# A nanobody against an ADP ribosyltransferase domain

The target was an ADP ribosyltransferase domain-containing protein from Pseudomonas agarici, and the binder was a nanobody of 121 residues. All structures and binding effects described here were computed, and none was measured.

Target sequence: MKRISPHVKMLTSALNRIIDVAPYKGTAYRGIRGSAEQIEHLYGLYKSNSFYVEPAFMSTTKNKESAQVFEKNTPNNIAFEIIINKGADIKAATQAPSEEEVMLIAGSRFKIDSAMKIENDKHLFKLIQI

Starting nanobody: QVQLVESGGGLVQAGGSLRLSCTASGYTFRLLIMAWYRQAPGKERELVAAIIFFGITEYADSVKGRFTISRDNTKNTVSLQMDSLKPEDTAVYYCNAVRLSPVNGRLVEFWGQGTQVTVSS

The predicted pose of the binder on its target:
Amino acid sequence: MKRISPHVKMLTSALNRIIDVAPYKGTAYRGIRGSAEQIEHLYGLYKSNSFYVEPAFMSTTKNKESAQVFEKNTPNNIAFEIIINKGADIKAATQAPSEEEVMLIAGSRFKIDSAMKIENDKHLFKLIQI
Amino acid sequence: QVQLVESGGGLVQAGGSLRLSCTASGYTFRLLIMAWYRQAPGKERELVAAIIFFGITEYADSVKGRFTISRDNTKNTVSLQMDSLKPEDTAVYYCNAVRLSPVNGRLVEFWGQGTQVTVSS
């Protein structure tokens, strides 16, 4: 039995229902801590003009400051700035506490529009959802 | 770590009702899914009902109209109201909770120890 299969189906179904009633198209941000291997992979995709496919669900925020990727003492070393085409606007669709959250389903696909190293060994990837 | 504690199981006659409760403790920030699964002897564990933190519910076809899942986010408690119980509902019922890892976006699940529900004819 796959560890996450039933929960992935449930969450994907729920997010698609939210997208139907509260779609988000616009800019959102995400900060993560990535390994050197993960960072090299993203640059490789950028250089080869290959799509980035994220196997996990993505939680993003419309609020750049809330992503906290450029602060001096953050553990995050990867910043995503994402042009979202079809995301689930959690605040617009639910009563859940809001961090201006937009969720993307697992397996979302992106073009990497730019990739650069910035201050303090951090990496900024600008993504366009396809 | 999340700990899940179930209560409310027991013996009931067919046609009766039970209410199961499960309280989550520990690091409970943003449990995305809370659910009830059940396992009868000789059968695989199956989903009974799930509730997602933004209010969407799912039910197994066999329990629709008889069971109701609800969630109290202030107490981190999920409940399963089971009405019109049948002998086929006899099983160990497990609380399940799922959190999205902030590190890698993977789903991480937690299980309770289970509570026995026995429905006599």

Numbering runs sequentially along each chain and follows no antibody scheme. Residues belong to the binder unless marked as the target's.

The starting design lay along a target helix. Target His7 received hydrogen bonds from Tyr37, Asn96 and Glu109, with Ile33, Val98 and Leu107 packed around it. Leu47 and Ala50 met target Met10. Farther along, CDR2 covered a largely hydrophobic patch that included target Ala14, Leu15, Ile18 and Ile90. Each trial altered the best design so far, called the parent sequence.

## 1. Arg30His + Ile52Leu + Leu107Gly

Arg30 in CDR1 grazed target Glu101, Ile52 in CDR2 rested on target Ala14, and Leu107 in CDR3 packed against target His7, Val8 and Phe57. With these changes, the binder was predicted to hold the target far more loosely. No reliable pose emerged. Glycine's lack of a packing side chain was a plausible cause, although the other changes could have contributed.

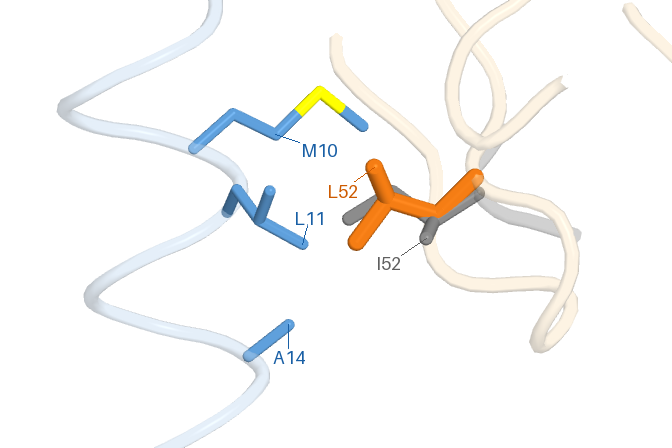
Ile52Leu near target Met10, Leu11 and Ala14, with the old side chain gray, the new one orange and target residues blue. These views use one predicted model apiece and draw its polar contacts as dashes; only those that persist from model to model count as bonds in the text.

## 2. Arg30Tyr + Ala50Tyr + Val98Arg + Gly105Trp

Arg30 lay at the edge of target Glu101, Ala50 met target Met10, and Val98 met target His7. Gly105 skirted target Arg30, Ala56 and Phe57. Owing to these changes, the modelled complex weakened greatly. The binder could not be placed with confidence, perhaps because several small residues had become bulky at once.

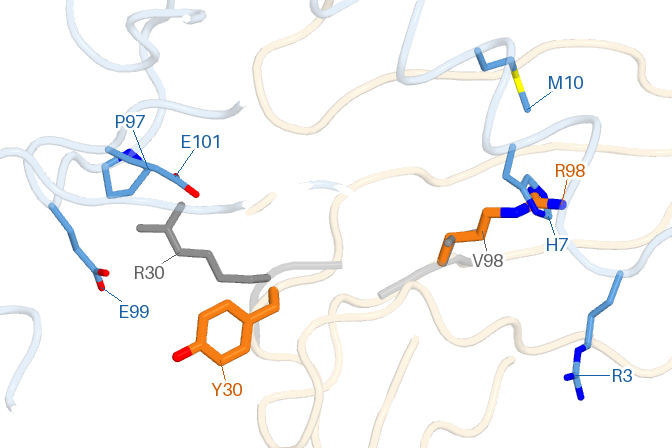
Arg30Tyr and Val98Arg laid onto the parent's pose, near target His7, Met10, Glu99 and Glu101.

## 3. Leu100Gln

Leu100 in CDR3 made only glancing contact with target Phe57, Ser59 and Met103. The model suggested that glutamine left affinity higher than before. Gln100 formed a hydrogen bond to the backbone of target Phe57, so a polar partner apparently suited this spot better than a loosely packed hydrocarbon. The variant became the parent sequence.

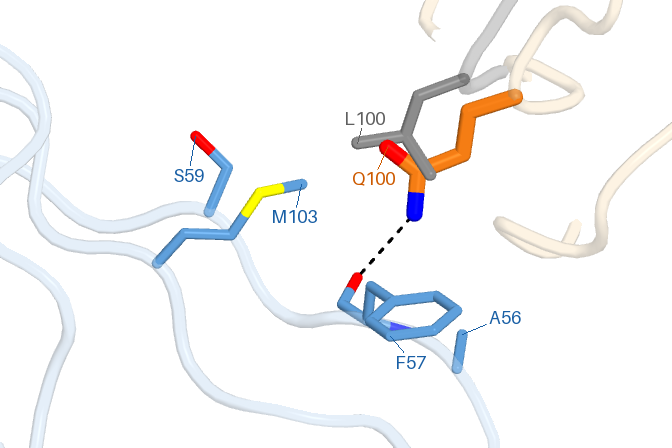
Leu100Gln beside target Ala56, Phe57, Ser59 and Met103.

## 4. Arg30Asn + Asn96Asp + Leu107Phe + Val108Gly

Arg30 now formed a salt bridge with target Glu101. Asn96 hydrogen-bonded to target His7, Leu107 packed on target His7, Val8 and Phe57, and Val108 had no lasting contact. Predicted binding went down. Asp96 kept the hydrogen bond, but Asn30 lost the salt bridge, and Phe107 and Glu109 no longer packed on target His7 in the shifted pose. Any of these losses could have mattered.

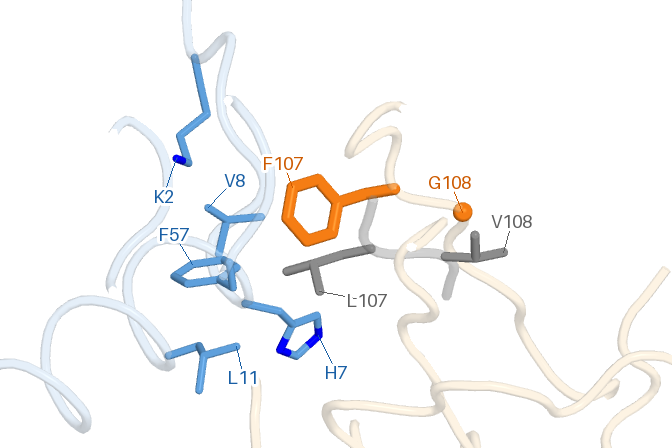
Leu107Phe and Val108Gly near target His7, Val8, Leu11 and Phe57.

## 5. Arg106Lys

Arg106 in CDR3 had no stable partner on the target. Relative to the parent sequence, lysine neither raised nor lowered the computed affinity appreciably. It too stayed unengaged and preserved the charge, which probably explained the indifference. The change was not kept.

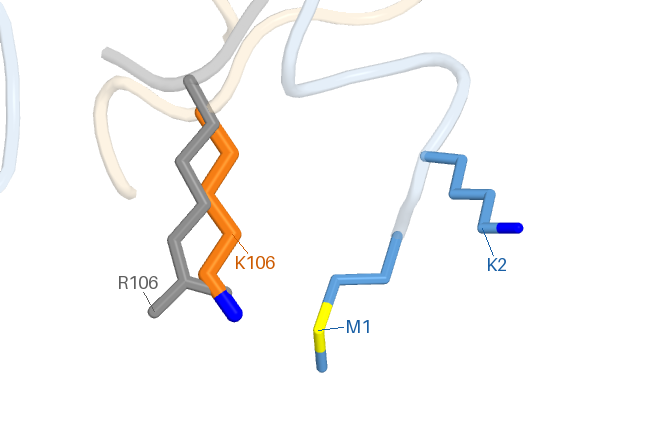
Arg106Lys with target Met1 and Lys2.

## 6. Phe53Lys

Phe53 in CDR2 packed against target Ile90 and Met103. The lysine variant was predicted to bind more loosely. Lys53 found no steady contact, and as the pose moved, Phe54 left target Ala14 and Ile56 left target Arg17. A charged group, costly to strip of water, was probably a poor match for this nonpolar surface.

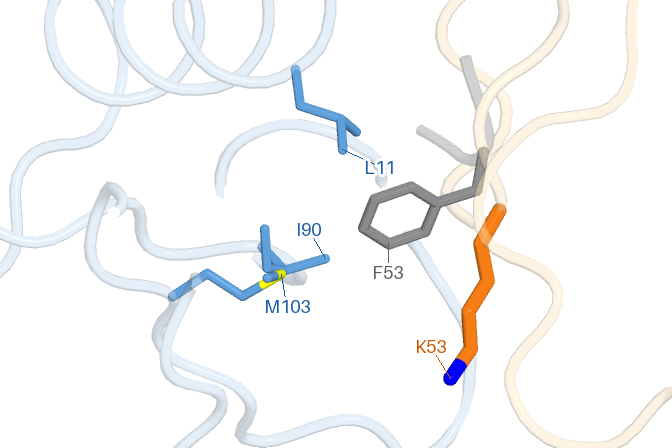
Phe53Lys near target Leu11, Ile90 and Met103.

## 7. Leu32Lys + Asn96Tyr + Pro102Leu

Leu32 in CDR1 rested on target Leu11, Asn96 hydrogen-bonded to target His7, and Pro102 in CDR3 made no steady contact. With all three replaced, the modelled complex strengthened.

Lys32 formed a salt bridge with target Glu101 and packed on target Met103, while Tyr96 and Leu102 touched the target only lightly. The pose shifted, bringing Phe53 onto target Leu11, Ala14 and Leu15 as Phe54 left the latter two. The charge pair was an attractive explanation, but it was not tested alone. All three changes were carried forward.

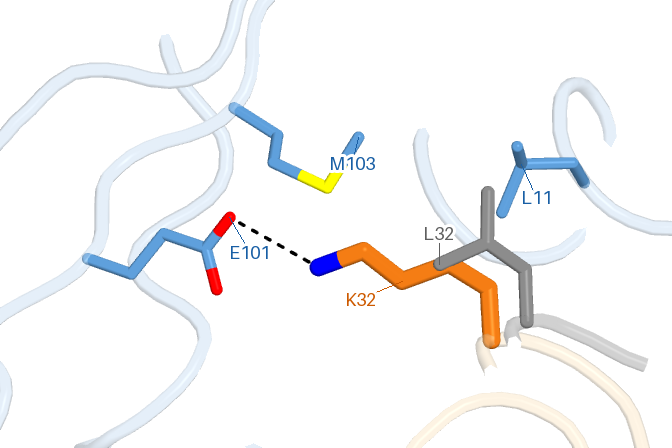
Leu32Lys with target Leu11, Glu101 and Met103.

## 8. Arg30Val + Ile52Asp + Tyr96Lys

Arg30 bonded to target Ser59 and Glu101, Ile52 packed on target Ala14, and Tyr96 brushed target His7 and Met10. The model put affinity far lower than before and gave no dependable pose. Valine could not replace arginine's polar bonds, and the other changes placed charges by a largely nonpolar helix face. Their separate costs remained unknown.

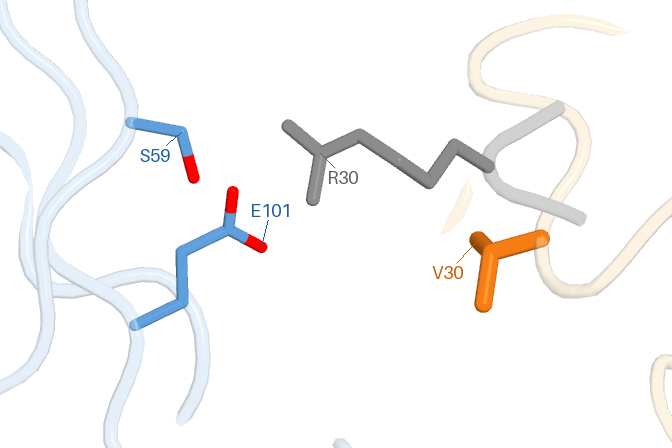
Arg30Val laid onto the parent's pose, with target Ser59 and Glu101.

## 9. Glu58Asn

Glu58 in CDR2 barely reached target Met10 and Ser13. With asparagine there, predicted binding fell sharply. Both Asn58 and Ile52 gained packing on target Met10, so the contacts did not explain the result.

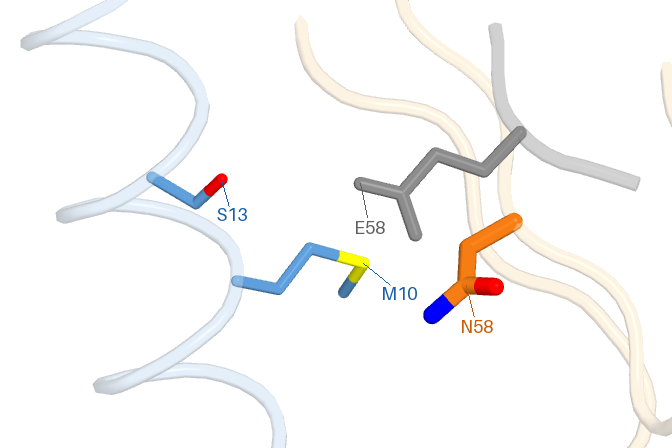
Glu58Asn beside target Met10 and Ser13.

## 10. Ile52Val + Phe53Leu + Gly55Ser + Gly105Asn

Ile52 met target Ala14, and Phe53 covered target Leu11, Ala14, Leu15, Ile18, Ile90 and Met103. Gly55 had no steady contact, while Gly105 grazed target Ala56 and Phe57. Together, the changes raised the computed affinity.

Val52 packed on target Met10, Leu11 and Ala14, Leu53 kept most of the old ring's contacts, and Ser55 reached target Thr94. Asn105 lay lightly along target Ala56 to Ser59, and the Val103 backbone gained a hydrogen bond to target Arg30. The benefit could have come from either loop, and the whole set entered the parent sequence.

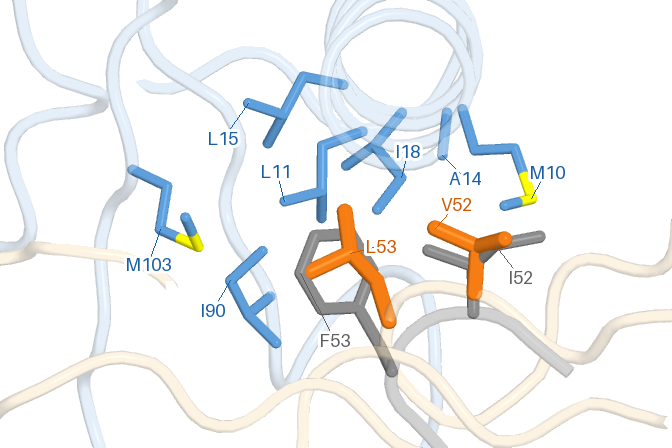
Phe53Leu and Ile52Val among target Met10, Leu11, Ala14, Leu15, Ile18, Ile90 and Met103.

## 11. Phe29Arg

Phe29 in CDR1 had no lasting contact with the target. The arginine variant was predicted to bind more tightly. Arg29 formed a salt bridge with target Glu99, close to where Arg30 and Lys32 engaged target Glu101. Small packing rearrangements followed elsewhere, but better charge complementarity was the likely reason. The change was carried forward.

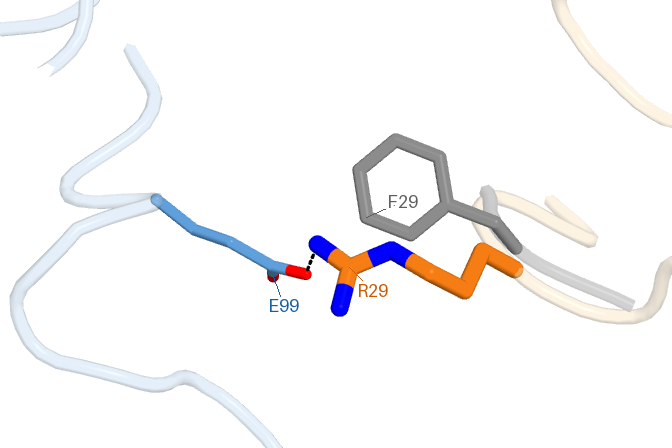
Phe29Arg with target Glu99.

## 12. Leu102Asp + Asn105Tyr + Glu109Pro

The Leu102 backbone hydrogen-bonded to target Arg30. Asn105 now bonded to that arginine and to the target Ser59 backbone, and Glu109 packed on target His7. Owing to these changes, the modelled complex weakened.

Asp102 retained the backbone bond. Tyr105 packed broadly but lacked asparagine's hydrogen bonds, Pro109 lost contact, and Val103 released target Arg30. The extra packing apparently did not make up for these losses.

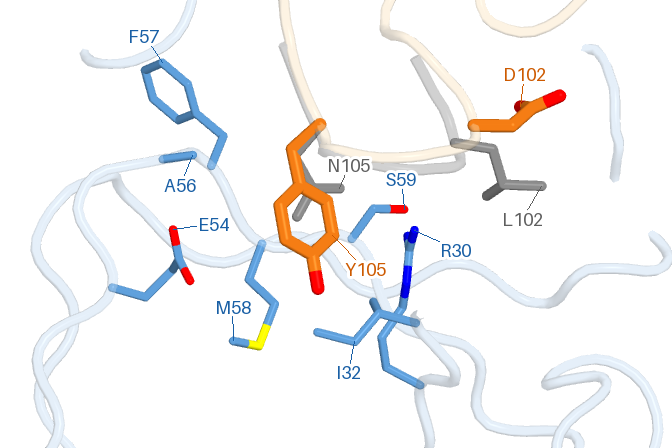
Asn105Tyr and Leu102Asp near target Arg30, Phe57, Met58 and Ser59.

## 13. Val52Thr + Leu53Phe + Leu102Pro

Val52 and Leu53 shared target Leu11 and Ala14 on the helix, and the Leu102 backbone bonded to target Arg30. The model suggested that these changes left affinity much lower.

In a shifted pose, Thr52 and Phe53 both left target Leu11 and Ala14. Pro102, which has no backbone NH, lost the hydrogen bond. Arg29 and Arg30 lost their salt bridges, and binder Arg30 approached the like-charged target Arg30. Phe53 and Pro102 had both served in earlier parents, so the threonine or the combination may have been responsible.

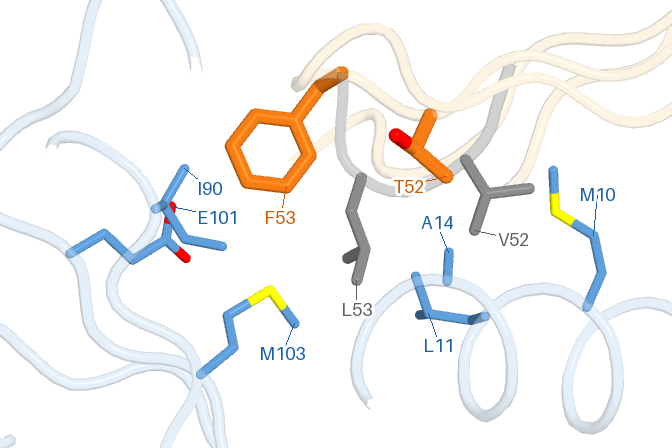
Leu53Phe and Val52Thr, with the old binder laid onto the new pose, near target Met10, Leu11, Ala14, Ile90 and Met103.

## 14. Val52Ile

Val52 packed on target Met10, Leu11 and Ala14. With isoleucine restored, predicted binding stayed put. Ile52 met the same residues, suggesting that either branched hydrophobe fitted and that valine was not essential to the gain in trial 10. The parent sequence kept valine.

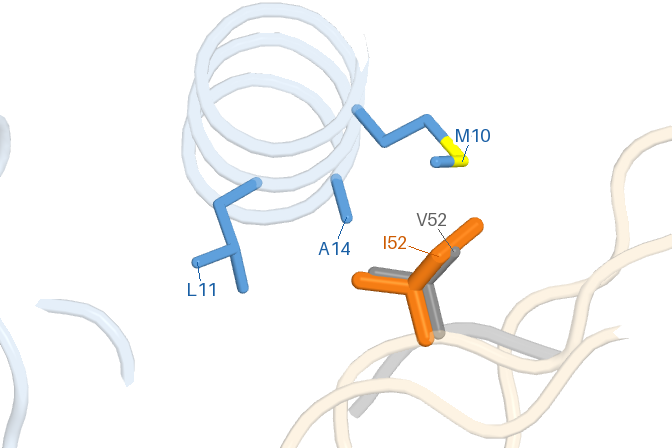
Val52Ile against target Met10, Leu11 and Ala14.

## 15. Leu53Ala

Leu53 lay against target Leu11, Ala14, Leu15, Ile90 and Met103. Alanine left the computed affinity about level with the parent sequence. Ala53 only skimmed the patch, but new contacts, including Phe54 on target Thr94 and Ile56 on target Arg17, may have compensated. Lysine's earlier cost therefore seemed to reflect charge more than lost bulk. Leucine was retained.

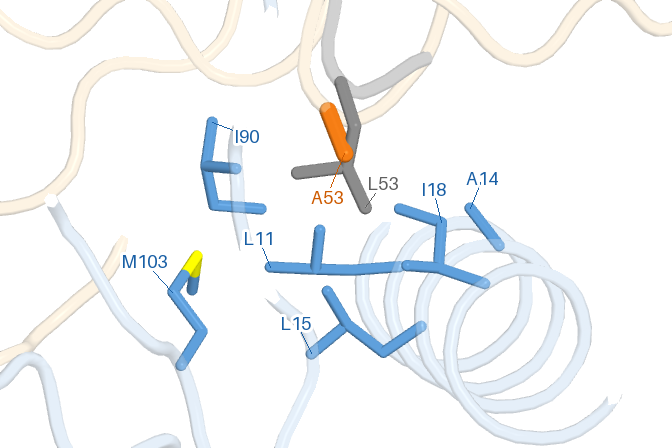
Leu53Ala near target Leu11, Ala14, Leu15, Ile18, Ile90 and Met103.

## 16. Gln100Asn

Gln100 hydrogen-bonded to the backbone of target Phe57. The asparagine variant was predicted to bind far more loosely. Asn100 merely grazed target Ser59, and Val103 lost its bond to target Arg30, although Asn105 picked up a bond to the target Phe57 backbone. One methylene shorter, asparagine probably could not span the gap that glutamine had bridged.

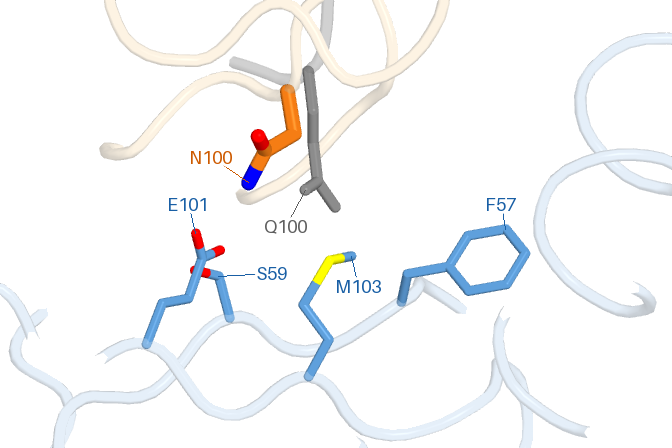
Gln100Asn with target Phe57, Ser59, Glu101 and Met103.

## 17. Phe54Tyr

Phe54 in CDR2 packed on target Ile90 and Ala92. With tyrosine, the modelled complex stayed about as stable as before. The ring kept target Ile90 and exchanged target Ala92 for Ala96, while the hydroxyl found no evident partner. The change was not adopted.

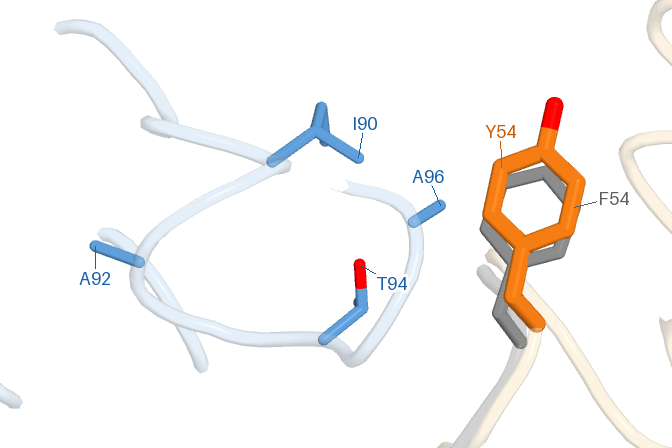
Phe54Tyr near target Ile90, Ala92, Thr94 and Ala96.

## 18. Val98Asp

Val98 in CDR3 packed against target His7. The model suggested that aspartate left affinity far lower than before. Asp98 scarcely touched the histidine, the pose moved, and Ile33 lost target Leu11. The site apparently needed compact nonpolar packing, which a carboxylate could not supply.

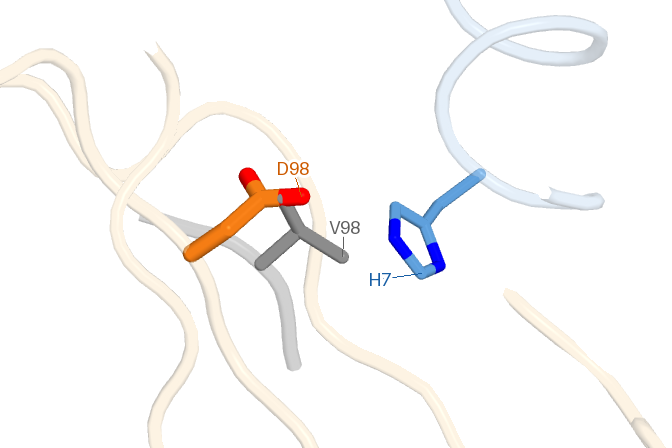
Val98Asp beside target His7.

## What the predictions favor

The best design came from trial 11 and was predicted to bind far better than the start, with a confidently modelled interface. It carried Phe29Arg, Leu32Lys, Ile52Val, Phe53Leu, Gly55Ser, Asn96Tyr, Leu100Gln, Pro102Leu and Gly105Asn.

Final nanobody: QVQLVESGGGLVQAGGSLRLSCTASGYTRRLKIMAWYRQAPGKERELVAAIVLFSITEYADSVKGRFTISRDNTKNTVSLQMDSLKPEDTAVYYCYAVRQSLVNNRLVEFWGQGTQVTVSS

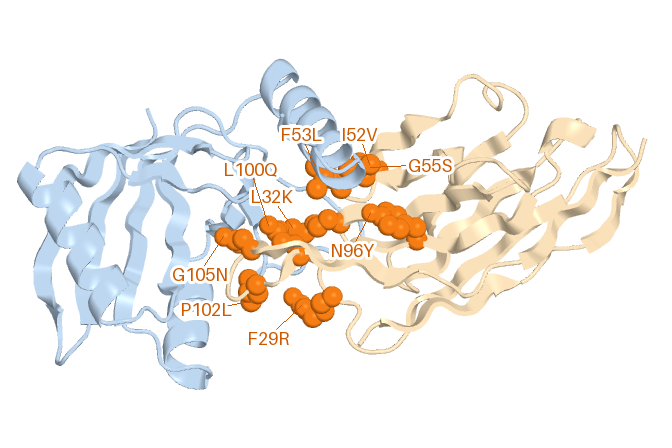
The final complex, with the target pale blue, the binder pale orange and side chains that differ from the start as orange spheres.

Along the target helix, the predictions favored nonpolar packing. Ile33, Val98 and Leu107 surrounded target His7, which also hydrogen-bonded to Tyr96. Valine or isoleucine suited position 52, leucine or alanine position 53, and phenylalanine or tyrosine position 54.

At target Glu99 and Glu101, they favored positive side chains at positions 29, 30 and 32, with Arg29 the only one tested alone. Near target Phe57 to Ser59 and target Arg30, they favored well-placed hydrogen bonds from Gln100, Asn105 and the backbone of residues 102 and 103.

The changes to avoid were a charge at position 53 or 98, a shorter amide at position 100 and, for reasons the contacts left unexplained, asparagine in place of Glu58. Every variant that replaced Arg30 or Leu107 also fared worse, though always alongside other changes.